# A minibinder for subtilisin inhibitor 1

The binder covered an exposed strand of subtilisin inhibitor 1 and the loops around it, a surface where aromatic and aliphatic side chains lay beside arginines. The binder had 64 residues, forming a short strand and three helices.

Target sequence: MEEKDEGQRSANPPLEKPNEGLPMSYNQPVESNNLKKTSWPKLVGTTSEEAQKKIKKEMGEADIQLIPPGYSVTFDFRSQRVRIYVDESDKVIRTPSIG

Starting binder: MEINLKDVKDPEELYREVKTHIKEFPEMALENALEELKEVPANQDLKAKIIRITEEEIARKRSS

Structure prediction before any mutation:
Amino acid sequence: MEEKDEGQRSANPPLEKPNEGLPMSYNQPVESNNLKKTSWPKLVGTTSEEAQKKIKKEMGEADIQLIPPGYSVTFDFRSQRVRIYVDESDKVIRTPSIG
Amino acid sequence: MEINLKDVKDPEELYREVKTHIKEFPEMALENALEELKEVPANQDLKAKIIRITEEEIARKRSS
């Protein structure tokens, strides 16, 4: 099985539009990809406010969903959504990513 | 589809329901669900079964 882009971006659309809204010259995050960032591993351990600010700065029109500890699992994917999982102290506990 | 793994009345029925619909979800939705499943702190036997069929379906879609 082979992915067409670098890294583990199974969420990468088959067609990358030139007008995606992310500038090509934006600092390319080393943890994600070639042209656009889809995850923010360095935000683990930060507060939700810090994480939201960073993601919105880099992604712009992100639909951010704050998720406290829970027992629900959903089978869906949204390309403009970034879920931020926090603990009861408002600390990000896993890598935020698009999806 | 959304499932809740807290206080499951009928684990076998929930498992069957996920299994019945698993092929309907796109690969990226399955990958998201897998990541969420790993963080659920309850119902480890049911969770393991749902993880397994989710991983199997991801593999099947990738081989298509």

All structures and outcomes here were predicted by a model, not measured, and real binding may differ. Each trial was compared with the baseline, the best design up to that point.

## Trial 1: I3L

Binder I3 packed against target V73 and shared a backbone hydrogen bond with it. Leucine ranked about the same and was not kept. It preserved the bond and leaned toward target F75, apparently trading one nonpolar contact for another.

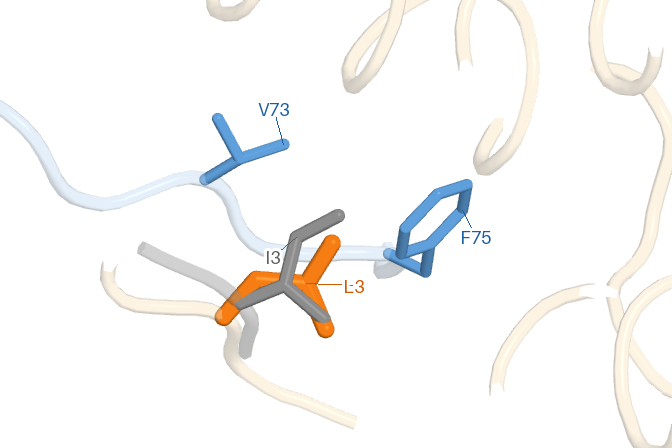
I3L near target V73 and F75, with the old side chain gray, the new one orange and target residues blue. Dashes in these pictures mark polar contacts in a single prediction; some don't hold up in repeat predictions, and the text doesn't count them.

## Trial 2: E39R

E39, in the binder's second helix, rested on target R94. Reversing its charge made no appreciable predicted difference, so glutamate stayed. The arginine only grazed target I93, suggesting that the original contact contributed little.

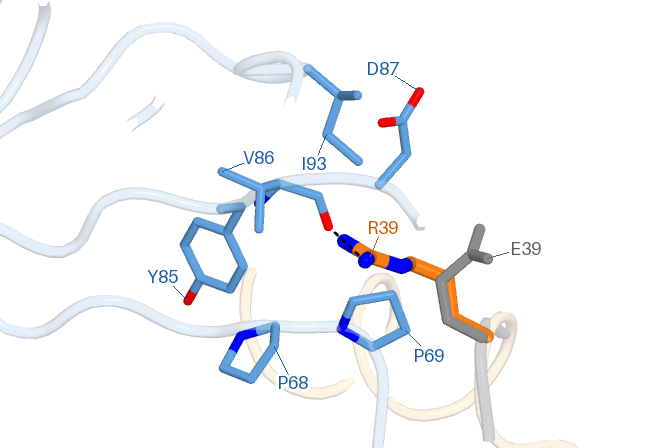
E39R near target Y85 and I93, with the old binder laid onto the new pose.

## Trial 3: N32S

On the same helix, N32 hydrogen-bonded to the backbone of target D76 and touched G99. The calculation was indifferent to serine, and the baseline stood. A new hydrogen bond to target R83 may have offset the lost contacts.

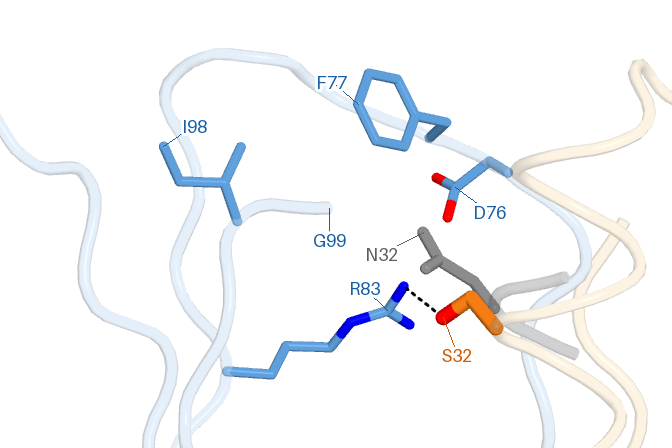
N32S near target D76, R83 and G99.

## Trial 4: M28Y and E36L

Both mutations lay in the second helix. M28 touched target F77, while E36 packed against target V73 and Y85, hydrogen-bonded to T74 and Y85, and formed a salt bridge with R83. The pair ranked lower and was dropped. The binder could not be placed reliably, and neither mutation could be blamed alone.

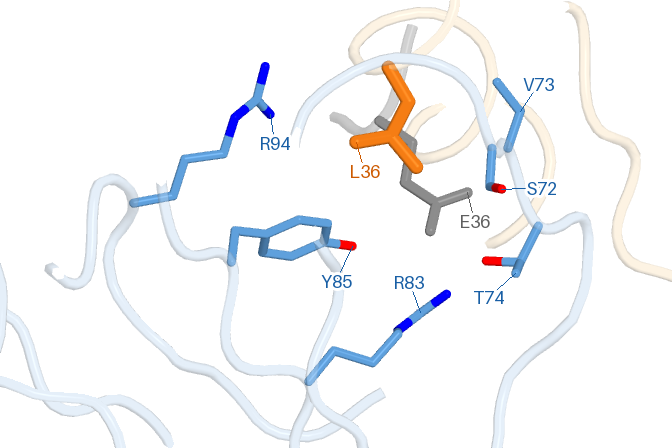
E36L near target V73, R83 and Y85.

## Trial 5: R62H

R62, in the binder's third helix, had no lasting contact with the target. Histidine left the ranking essentially level and was not adopted. It found no stable partner either, as expected away from the interface.

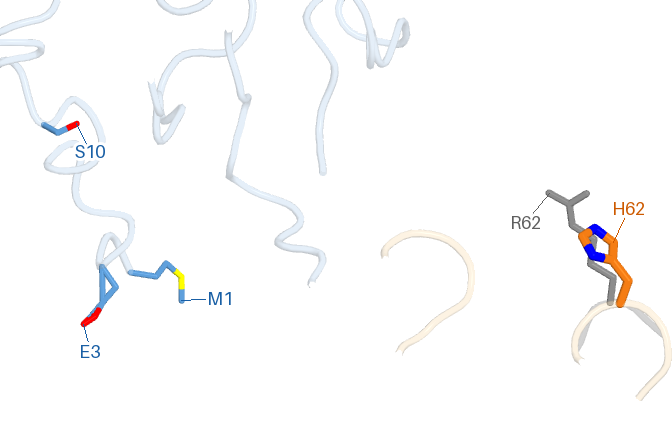
R62H with target M1, E3 and S10.

## Trial 6: F25L and N32H

Binder loop residue F25 lay against target F75, and N32 met target D76 and G99. Together the mutations gave a predicted gain and became the baseline. L25 still touched F75, while H32 packed against target F77 and hydrogen-bonded to the I98 backbone. Binder H21 and I22 also reached F75, perhaps because the smaller leucine made room, though this trial did not separate the mutations.

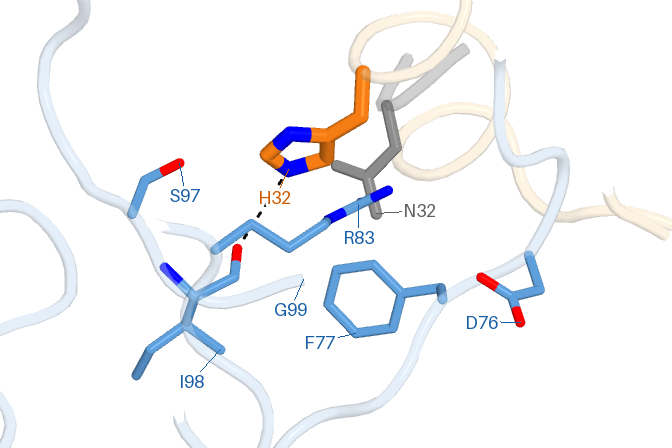
N32H near target D76, F77 and I98.

## Trial 7: I3V and V40F

Binder I3 now touched target V73 and F75, and V40, in a binder loop, touched target Y71. The calculation strongly disfavored the pair, which was discarded. No dependable structure emerged to show whether the shorter side chain or the bulkier one was responsible.

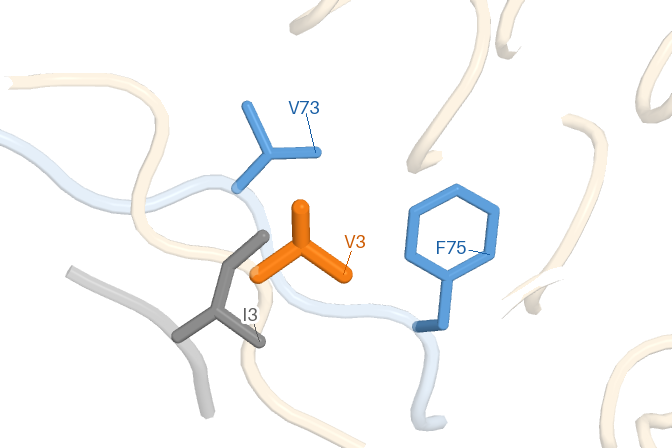
I3V beside target V73 and F75.

## Trial 8: Q44P

Q44 sat in the binder's third helix without a regular target partner. Proline was equivalent by the score and was not retained. It also stayed off the target, and the contacts that shifted elsewhere seemed to balance out.

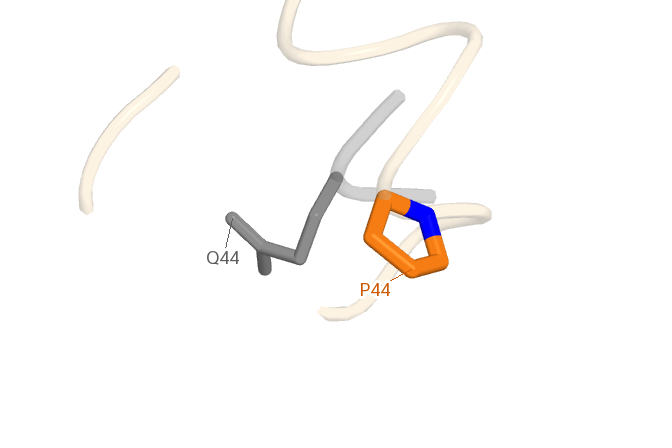
Q44P, with no target residue near enough to draw.

## Trial 9: E36M

Binder E36 made polar links to target T74, R83 and Y85 and packed against V73 and Y85. Methionine brought a predicted loss and was set aside. It touched V73, T74 and Y85, and binder E39 gained a salt bridge to target R94. In this setting, those contacts apparently did not repay the loss of glutamate's bonds.

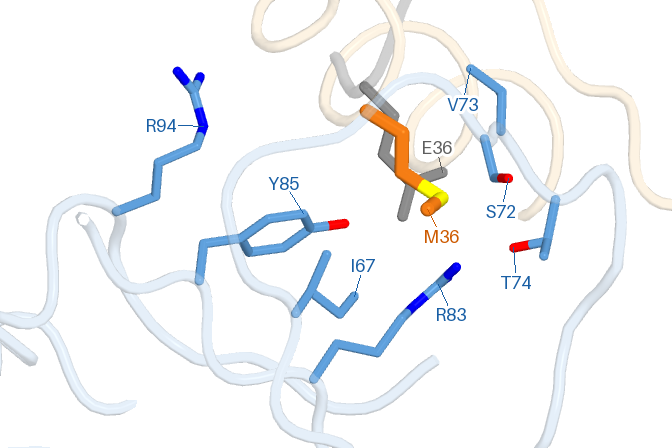
E36M among target V73, T74, R83 and Y85.

## Trial 10: E36W

The same glutamate, bonded to target T74, R83 and Y85, became tryptophan. The design ranked far lower and was rejected. Its placement on the target was uncertain, but the rigid double ring may have been too large for the site.

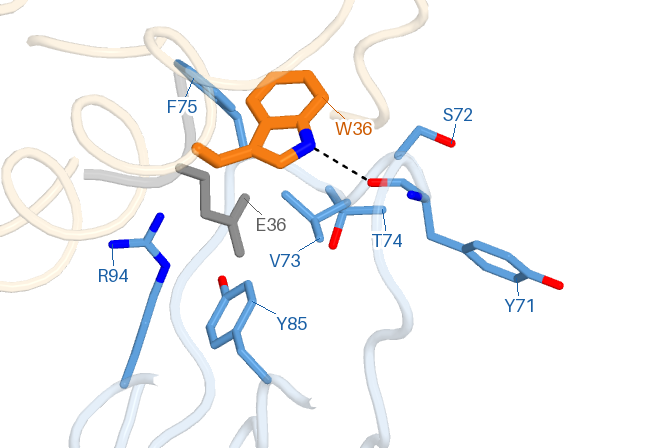
E36W near target V73, T74 and Y85.

## Trial 11: H32N

Binder H32, which contacted target F77 and the I98 backbone, reverted to asparagine. The result was superior by the score and became the baseline. N32 only brushed target R83, R94 and G99, so its contacts did not explain the gain. However, F25L was now the sole difference from the start, which isolated leucine as a predicted improvement.

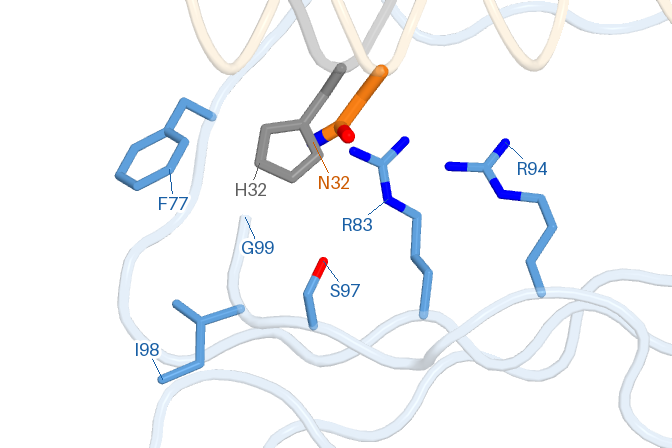
H32N near target F77, R83, I98 and G99.

## Trial 12: M1Y and L5F

Flanking the binder's strand, M1 and L5 made backbone hydrogen bonds to target F75 and Y71, respectively. The two aromatic replacements produced a large predicted loss and were not kept. Both bonds survived, and the rings reached target F75 and V73, but binder I3 no longer packed against V73, nor V40 against Y71. The added bulk may have displaced better-fitting neighbors.

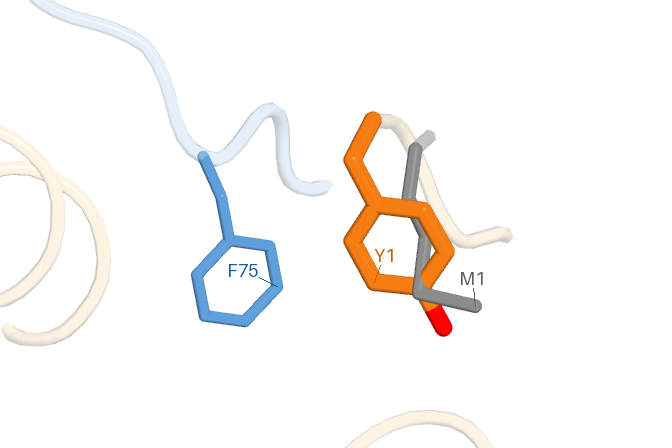
M1Y beside target F75, with the old binder laid onto the new pose.

## Trial 13: E35D and E36D

In the second helix, E35 rested on target R94, and E36 bonded to target T74, R83 and Y85. Shortening both was inferior by the score, so the baseline held. D35 scarcely reached R94. D36 retained V73 and Y85 but lost the T74 bond and paired with R94 instead of R83, suggesting that reach mattered even with charge preserved.

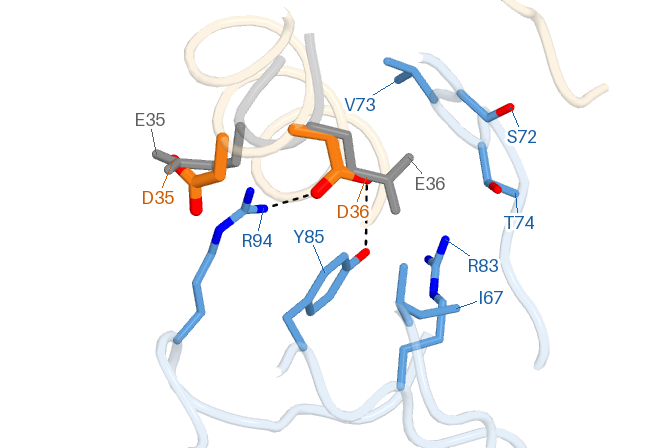
E35D and E36D near target R83, Y85 and R94.

## Trial 14: I3V and V40M

Binder I3 spanned target V73 and F75, while V40 touched target Y71. The mutant ranked far below the baseline and was dropped. V3 kept its backbone bond but lost its packing against V73, and M40 spread across target Y71, S72 and V73. Both pairs containing I3V fared badly, yet both also enlarged residue 40, so either change could have been the cause.

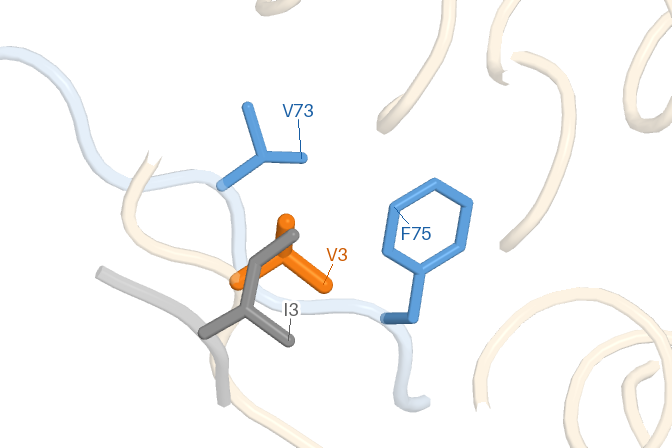
I3V next to target V73 and F75.

## Trial 15: D7N and A33G

Binder loop residue D7 had no consistent target contact, whereas A33, in the second helix, lay against target F75. The calculation disfavored the pair, and it was not carried forward. G33 hardly met the target, and binder V18 and H21 lost their contacts with F75. Glycine was the likelier cause, since it removes a methyl group and tends to loosen helices.

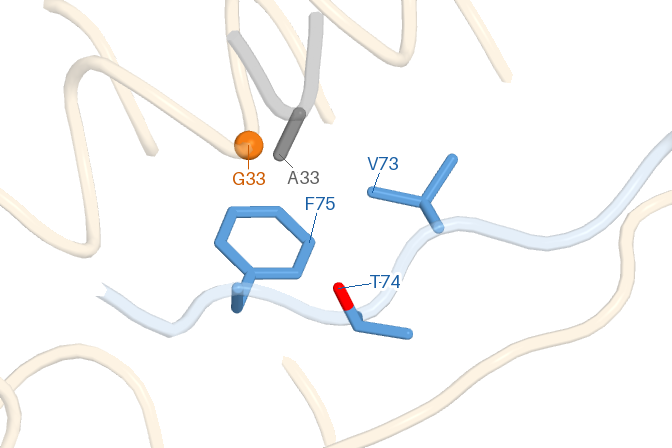
A33G near target V73, T74 and F75.

## Trial 16: A29V and A42M

A29, in the binder's second helix, skimmed target D76 and F77, and loop residue A42 touched target Y71. Enlarging both led to a steep predicted loss, so the alanines stayed. Crowding was plausible, but there was no trustworthy model of the complex to confirm it.

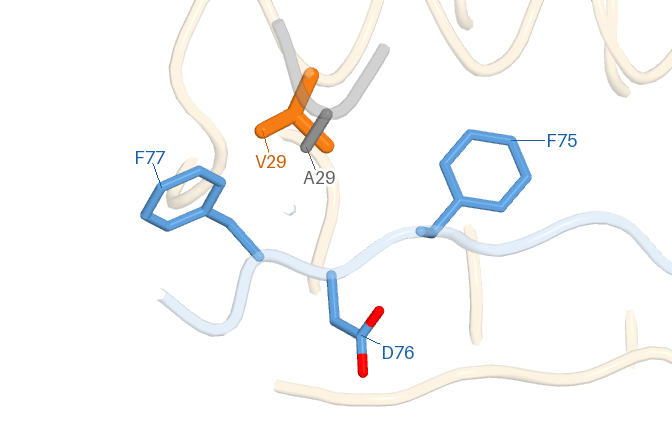
A29V near target F75, D76 and F77.

## Trial 17: E36M

Binder E36, still bonded to target T74, R83 and Y85, again became methionine, now alongside N32 instead of H32. The calculation strongly favored this design, which became the baseline. M36 packed against target I67, V73 and Y85, and its backbone hydrogen-bonded to Y85. Binder M1 and L30 gained packing against target F75, while V18 and H21 lost contact with it.

The flexible side chain had not reached I67 in trial 9, so a fuller nonpolar fit may have outweighed the lost salt bridge. The two methionine designs differed only at position 32, one helical turn away, which probably influenced how the helix settled.

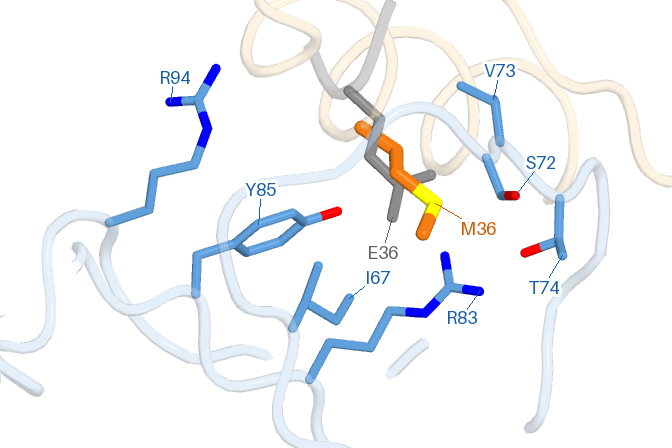
E36M among target I67, V73, R83 and Y85.

## The resulting design

The best design came from trial 17. It carried F25L and E36M, ranked far above the start and had a confidently predicted interface.

Final binder: MEINLKDVKDPEELYREVKTHIKELPEMALENALEMLKEVPANQDLKAKIIRITEEEIARKRSS

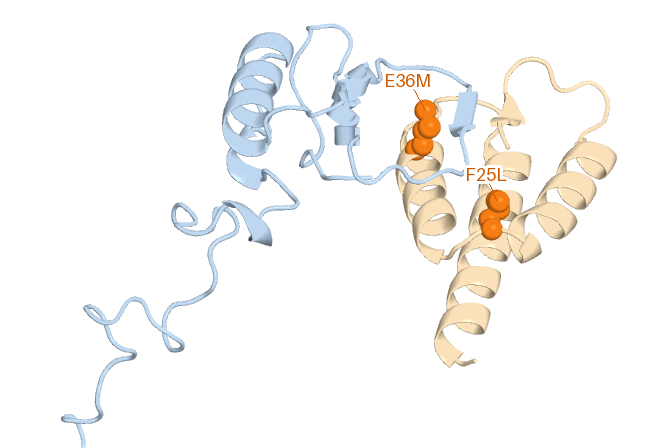
The final complex, with the target pale blue, the binder pale orange and the side chains changed by F25L and E36M as orange spheres.

## What this target wants from a binder

The predictions favored a binder whose residues 1, 3 and 5 paired through the backbone with target F75, V73 and Y71. Nonpolar side chains surrounded that pairing: binder I3, I22, L25, L30 and A33 covered F75, I3 and L37 covered V73, and V40, P41 and A42 met Y71. Leucine was preferred to phenylalanine at position 25. At position 36, the preference was for methionine reaching target I67, V73 and Y85 when residue 32 was asparagine, but for glutamate when it was histidine.

The predictions argued against tryptophan at position 36. They also disfavored several changes tried only in pairs: aromatic rings at 1 and 5, valine at 3 with more bulk at 40, larger residues at 29 and 42, aspartates at 35 and 36, tyrosine at 28 with leucine at 36, and glycine at 33 with asparagine at 7.